# Substitutions in a minibinder against bacterial Hsp90

The target is the bacterial heat-shock protein Hsp90, possibly a single domain of it.

Target sequence: MEKRDLVIENVKAVIAAPSCCPELKEAAQHYLNVLNTAKEKKAGQKLVAELEEDVQAIETVLAFFSSPAGAKTFGAETAAALIKQAKKVIADGGKYCFCPACTAGKKILDLKETLL

Starting binder sequence: NLSPKERRKLRLHLIYKYFKNLLYQFYFFSPTNEQFAFFMEYVREEMNRILEYGNLDDEQKEMVIEYLKDLEKSFDELIEKRRNQ

This is the structural model for those sequences.
Amino acid sequence: MEKRDLVIENVKAVIAAPSCCPELKEAAQHYLNVLNTAKEKKAGQKLVAELEEDVQAIETVLAFFSSPAGAKTFGAETAAALIKQAKKVIADGGKYCFCPACTAGKKILDLKETLL
Amino acid sequence: NLSPKERRKLRLHLIYKYFKNLLYQFYFFSPTNEQFAFFMEYVREEMNRILEYGNLDDEQKEMVIEYLKDLEKSFDELIEKRRNQ
Repeated sequence: MEKRDLVIENVKAVIAAPSCCPELKEAAQHYLNVLNTAKEKKAGQKLVAELEEDVQAIETVLAFFSSPAGAKTFGAETAAALIKQAKKVIADGGKYCFCPACTAGKKILDLKETLL
Repeated sequence: NLSPKERRKLRLHLIYKYFKNLLYQFYFFSPTNEQFAFFMEYVREEMNRILEYGNLDDEQKEMVIEYLKDLEKSFDELIEKRRNQ
């Protein structure tokens, strides 16, 4: 599968992700809307910039899950499960949050030279 | 080369993006609107601390006020979305 096709596949996954913020969804949708036009390169650069702001480091979310605010936000049982999953990501060598938007977004960032 | 004022504005933007992204991510992970509301209360407390203790000029204070308004709007939309599910 060509690198550009992988990018497009993951851009669609970002848009579909329940955890995708509106700004990232808009940038991702715009990129798809201008594929194979003169605007594609600029839209890709803007998408990479948005992704770099939005994809969360796994340590950042783990710290919140582990905090008193995290326990209130999720409840003890859910917070414990999220902590366990974050630690598994780290143990497996992962650097980023496991939410659907970050999972797909990280795959795009791994291929960001294709968009630049 | 960013001036100290420009670096502060960038830091405020990055704090806003951090909270905005966590709203959408934690909405996905949180089990109830009541529990999710505790996160929004944490966001309010942190943004108000920045307003009170961040040594901001008037333009920077207005930035934080507008960021918090947008975060409140996003929170309200997410709560309403869950009620419709």

All structures and outcomes here are computed predictions, not measurements.

## Helices 1 and 2 across the interface

Q: Binder Y24 rests on target C20, C21 and P22, and binder F29 on target F65, F74, L82, F98 and C99. Is Y24T/F29I likely to gain or lose affinity against the parent, meaning the best design so far?

A: It is likely to lose a great deal. The variant cannot be placed reliably, so its contacts are unknown. Smaller side chains probably cover these surfaces poorly, though either substitution could be responsible.

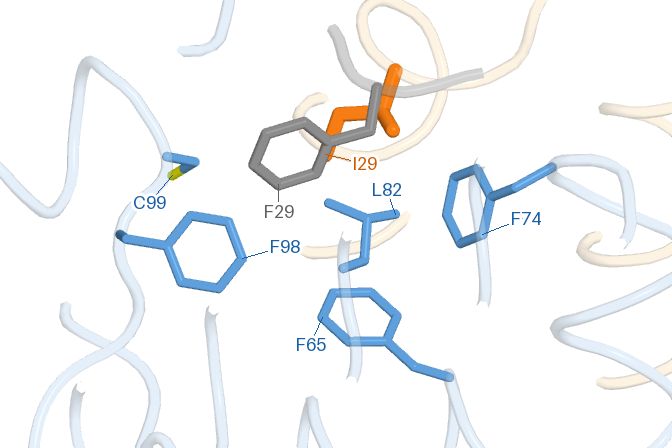
F29I beside target F65, F74, L82, F98 and C99, with the old side chain gray, the new one orange and target residues blue. Throughout, dashed lines are the polar contacts of just the one model drawn; the text counts only contacts that most of the models share.

Q: Binder N21 lies against target D54 and hydrogen-bonds to it. Is N21K worth pursuing for binding?

A: No, it is predicted to bind worse. K21 forms a salt bridge with target D54 and a hydrogen bond to the target E53 backbone. Target E53 also gains a salt bridge with binder K17 but loses its bond to binder H13. Despite its suitable charge, lysine may be too long here.

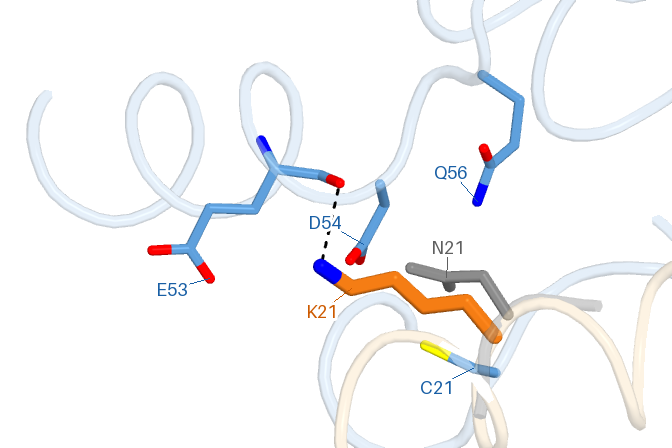
N21K with target C21, E53, D54 and Q56.

Q: Binder H13 hydrogen-bonds to target E53, while binder Y42 leans on target F64 and A69. Does H13L/Y42E bind better or worse than the parent?

A: Worse; predicted binding drops. No dependable model of the complex emerges. Leucine cannot make histidine's hydrogen bond, and glutamate is a poor partner for a nonpolar patch, so either change may contribute.

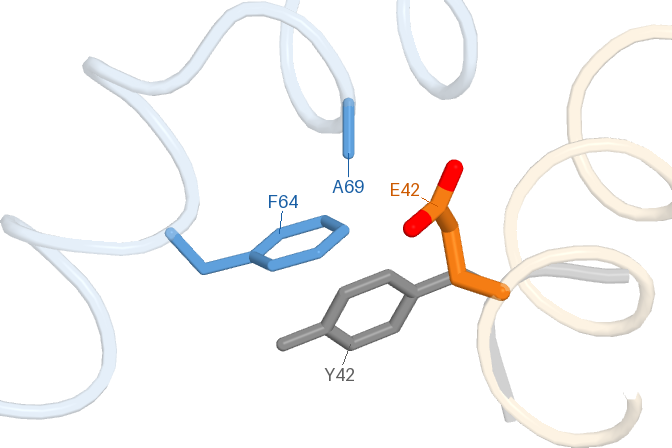
Y42E with target F64 and A69.

Q: Binder F39, on helix 2, sits against target F64 and T73. Is F39R likely to gain or lose affinity?

A: A large loss is likely. The variant's position on the target is uncertain, but a charged side chain plausibly cannot replace the ring's hydrophobic packing.

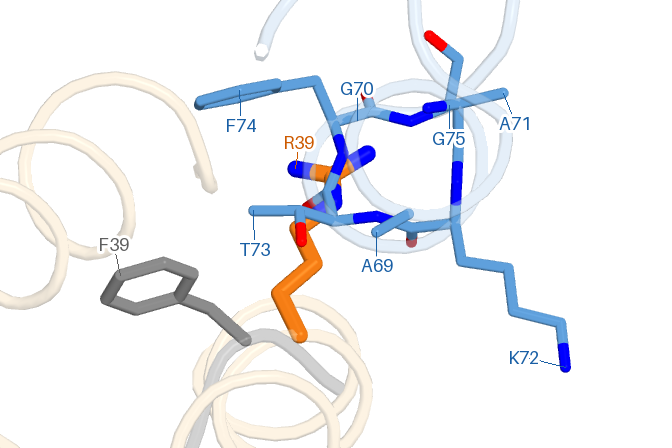
F39R, laid onto the parent's pose, beside target residues A69 through G75.

Q: N21S shortens the binder asparagine that hydrogen-bonds to target D54. Is it worth pursuing?

A: Yes, it is predicted to bind better and becomes the parent. S21 still touches target D54 and hydrogen-bonds to its backbone and to target Q56. Binder L22 now meets that glutamine, and the binder F39 backbone bonds to target T73. Given the lysine result, a small polar residue probably lets helix 1 settle more snugly.

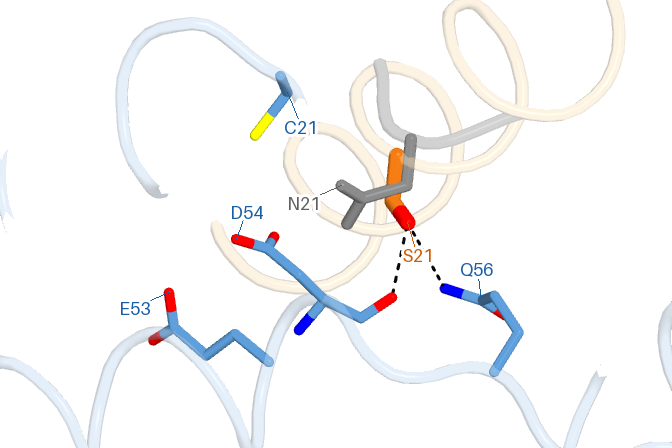
N21S with target C21, E53, D54 and Q56.

## The binder loop and its flanking helices

Q: Binder S30, in the loop after helix 1, touches target F74. If I order S30I, should I expect better or worse binding than the parent's?

A: Worse; modelled binding falls. I30 reaches both T73 and F74 on the target, but binder F39 loses its backbone bond, and binder S21 trades its bond to the target D54 backbone for one to the side chain. The branched residue may nudge the loop out of place.

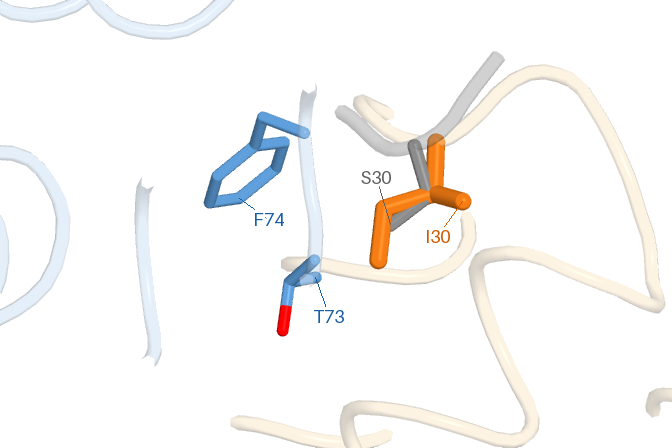
S30I with target T73 and F74.

Q: Binder L14 has no consistent target contact, whereas binder Y24 covers target C20, C21 and P22. Is L14N/Y24V likely to gain or lose affinity?

A: It is likely to lose heavily. N14 also lacks a steady partner, V24 touches target S19 and C21, and binder S30 parts from target F74. Losing the broad ring is a plausible cause, although this trial does not isolate it.

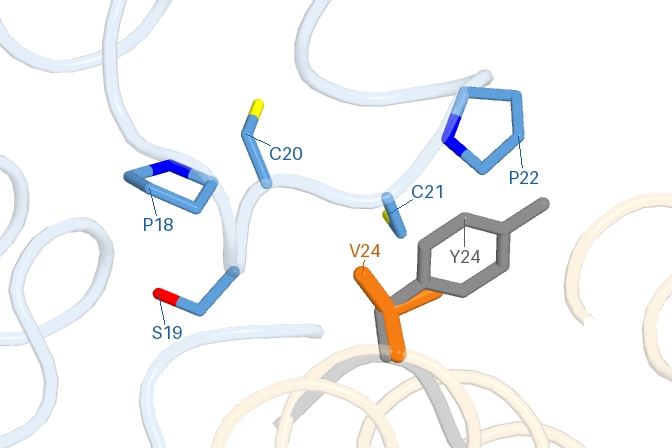
Y24V with target P18, S19, C20, C21 and P22.

Q: Binder K17 forms salt bridges with target E50 and D54 and lies along target E53. Is K17Y worth pursuing?

A: No, it is expected to bind worse. Y17 rests against target E23 and E53, but the salt bridges are gone. This acidic patch appears to favor a positive charge at position 17.

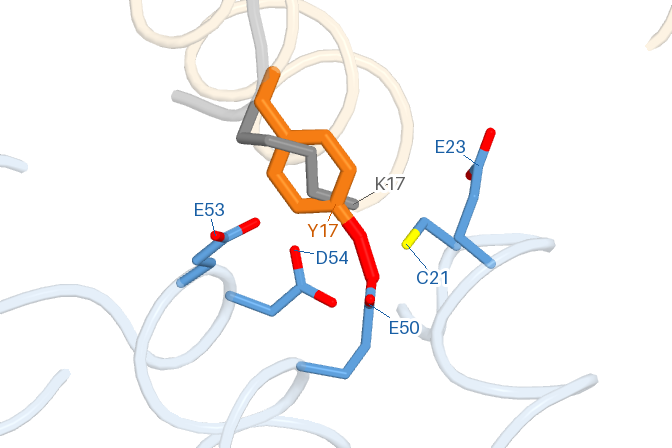
K17Y with target C21, E23, E50, E53 and D54.

Q: Binder Q35 touches target T73 and hydrogen-bonds to the target F74 backbone. Does Q35P bind better or worse than the parent?

A: Worse; computed binding declines. P35 contacts target T73 and F74 but cannot donate a hydrogen bond. Proline may also distort the beginning of helix 2.

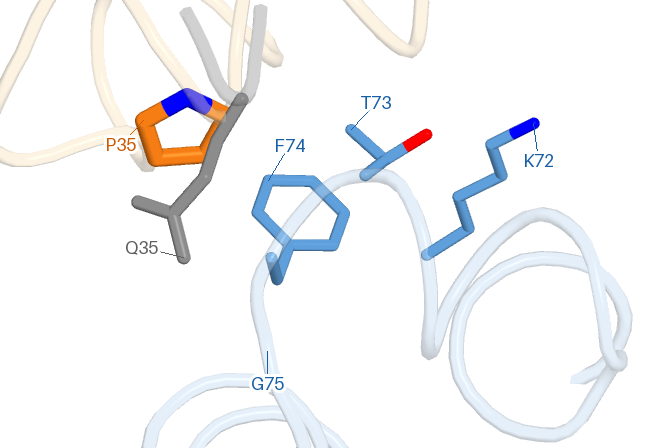
Q35P with target K72, T73, F74 and G75.

Q: Binder F28 lies on target P18, S19 and P100, and binder F29 nestles among target F65, F74, L82, C97, F98 and C99. Is F28Y/F29W likely to gain or lose affinity?

A: Likely neither; predicted affinity holds, and the parent stays. Both new rings keep the same partners, although binder Q35 loses its hydrogen bond. These sites seem to accept larger aromatics without rewarding them.

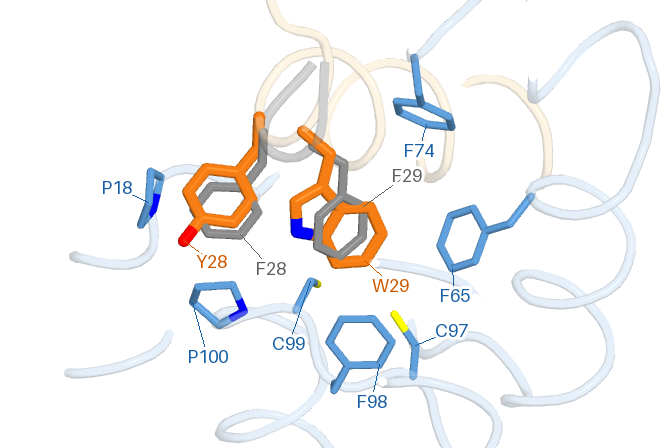
F28Y/F29W with target P18, F65, F74 and C97 through P100.

Q: Q35R replaces the binder glutamine that meets target T73 and bonds to the target F74 backbone. Is it worth pursuing?

A: Yes, it is predicted to bind far better and is carried forward. R35 lies along target T73 and F74 and hydrogen-bonds to the target K72 backbone, while binder F39 loses its backbone bond. Arginine's reach and positive charge may suit the exposed carbonyls at the end of this target helix.

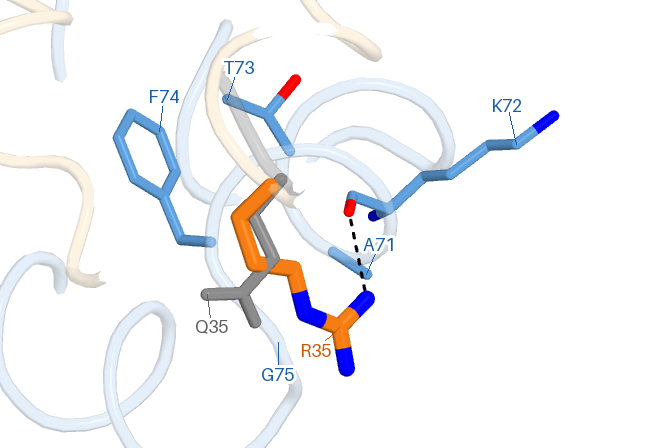
Q35R with target A71 through G75.

Q: Binder R35 bonds to the target K72 backbone and touches target T73 and F74, while binder F38 leans on that same K72. Would ordering R35Y/F38N give better or worse binding?

A: Neither; it is predicted to be about the same, and the parent is kept. Y35 covers target T73, F74 and G75, while N38 touches target K72 and bonds to its backbone. Moving the hydrogen bond to position 38 may compensate for losing arginine.

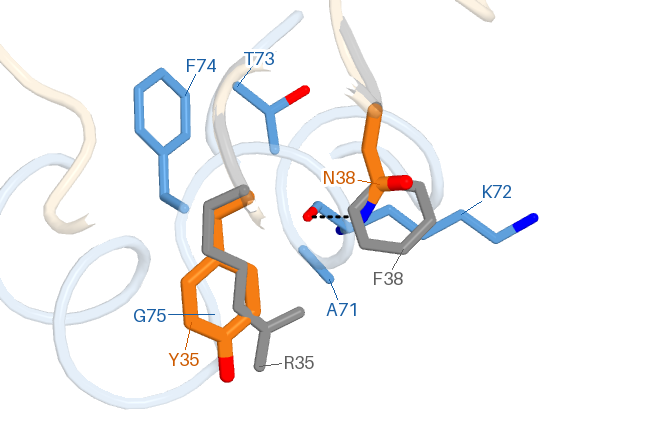
R35Y/F38N with target A71 through G75.

Q: The ring of binder F28 contacts target P18, S19 and P100. Is F28R likely to gain or lose affinity?

A: A steep loss is likely. R28 keeps target P18 and S19 but misses P100. Binder Y24 also leaves target C20, and binder Q25 loses a bond to the target D54 backbone. Since tyrosine is tolerated here alongside F29W, the target prolines probably favor an aromatic ring.

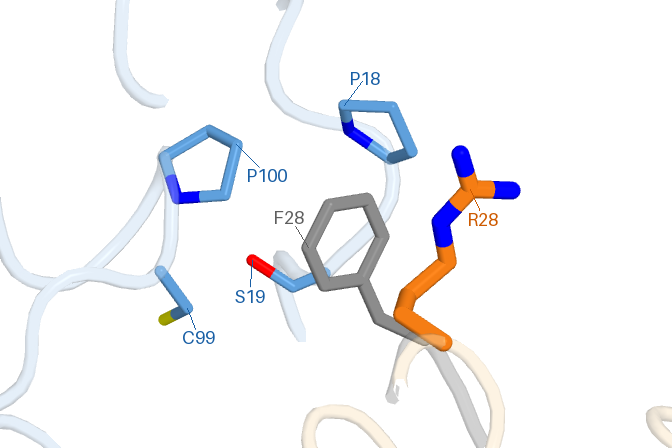
F28R with target P18, S19, C99 and P100.

## Around the target's acidic patch

Q: Binder K17 pairs with target E50 and D54 and touches target E53, while binder Y18 rests on target T60. Is K17R/Y18K worth pursuing?

A: Yes, it is predicted to bind better, and both substitutions enter the parent. R17 forms salt bridges with target E23, E50, E53 and D54, whereas K18 only grazes target Q56 and T60. Binder F39 regains its backbone bond, and binder Q25 loses contact with target Q56. Arginine's wider charge network is the likely explanation, but neither substitution is tested alone.

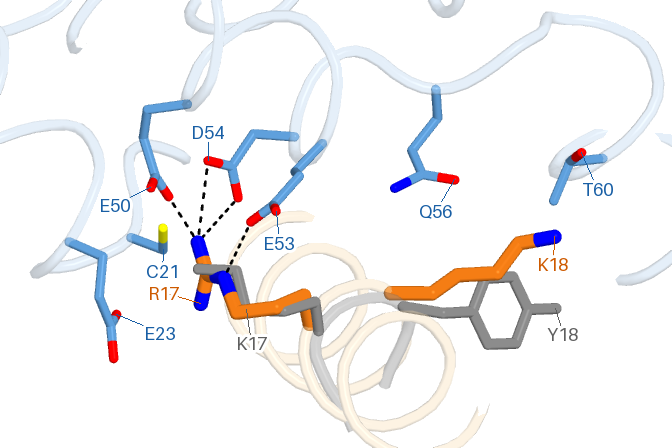
K17R/Y18K with target E23, E50, E53, D54, Q56 and T60.

Q: Binder F36 just brushes target T73, and binder D70, on helix 3, sits near the similarly charged target E23. Does F36Q/D70L bind better or worse than the parent?

A: Far worse; predicted binding drops sharply. Neither new residue holds a target contact. Binder R17 stops packing against target E53, and binder F39 loses its backbone bond. These changes hardly explain so large a drop; one or both original residues may support the binder's own fold.

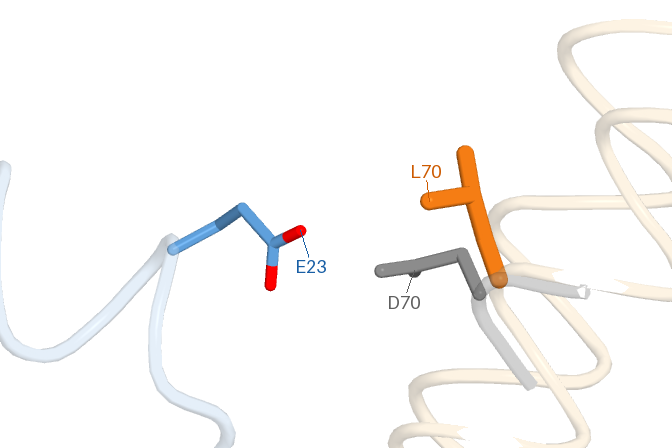
D70L with target E23.

Q: Binder L14 makes only a glancing contact with target E53. Is L14E likely to gain or lose affinity?

A: Likely neither; affinity is expected to hold, and the parent stays. E14 has no stable target partner, while binder S21 gains a hydrogen bond to target D54. Position 14 seems too peripheral for the added negative charge to matter.

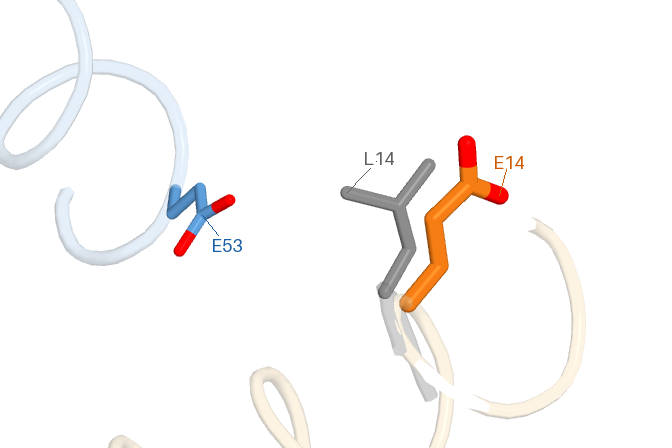
L14E with target E53.

Q: Binder K18 skims target Q56 and T60. Is K18M worth pursuing?

A: Not for binding, which is predicted to be about unchanged, so lysine remains. M18 touches the same residues just as lightly. Target Q56 gains contact with binder Q25 but loses its bond to binder S21. Charge at position 18 appears dispensable, which points toward R17 as the source of the earlier gain without proving it.

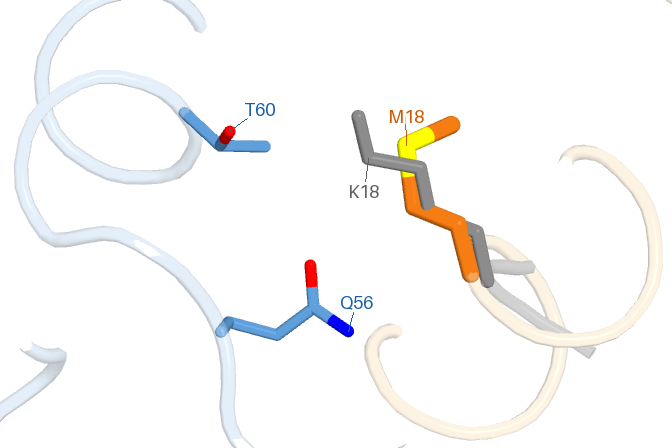
K18M with target Q56 and T60.

## The whole interface

The best design overall carries K17R/Y18K/N21S/Q35R. It is predicted to bind far better than the starting binder, and its interface is modelled with confidence.

Final binder sequence: NLSPKERRKLRLHLIYRKFKSLLYQFYFFSPTNERFAFFMEYVREEMNRILEYGNLDDEQKEMVIEYLKDLEKSFDELIEKRRNQ

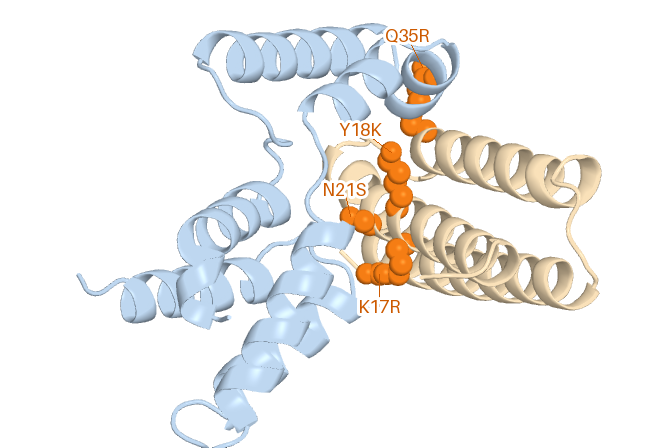
The final complex, with the target pale blue, the binder pale orange and side chains that differ from the start as orange spheres.

The predictions favor a binder with an aromatic core flanked by well-fitted polar residues. Binder Y24 and F28 cover the target's proline and cysteine patch, while binder F26, F29, F39 and Y42 cover the hydrophobic surface around target F64, F65 and F74. Around this core, the predictions prefer a positive residue at binder position 17, probably arginine, and a small polar one at 21. Arginine is favored at 35, where it bonds to the target K72 backbone, although binder Y35 with N38 does about as well. Binder positions 14 and 18 appear to leave room for variation.

The predictions argue against arginine at binder positions 28 and 39, tyrosine at 17, lysine at 21, isoleucine at 30 and proline at 35. Paired substitutions also suggest caution about removing the rings at 24, 29 and 42, or changing binder H13, F36 or D70, though their separate contributions remain unresolved.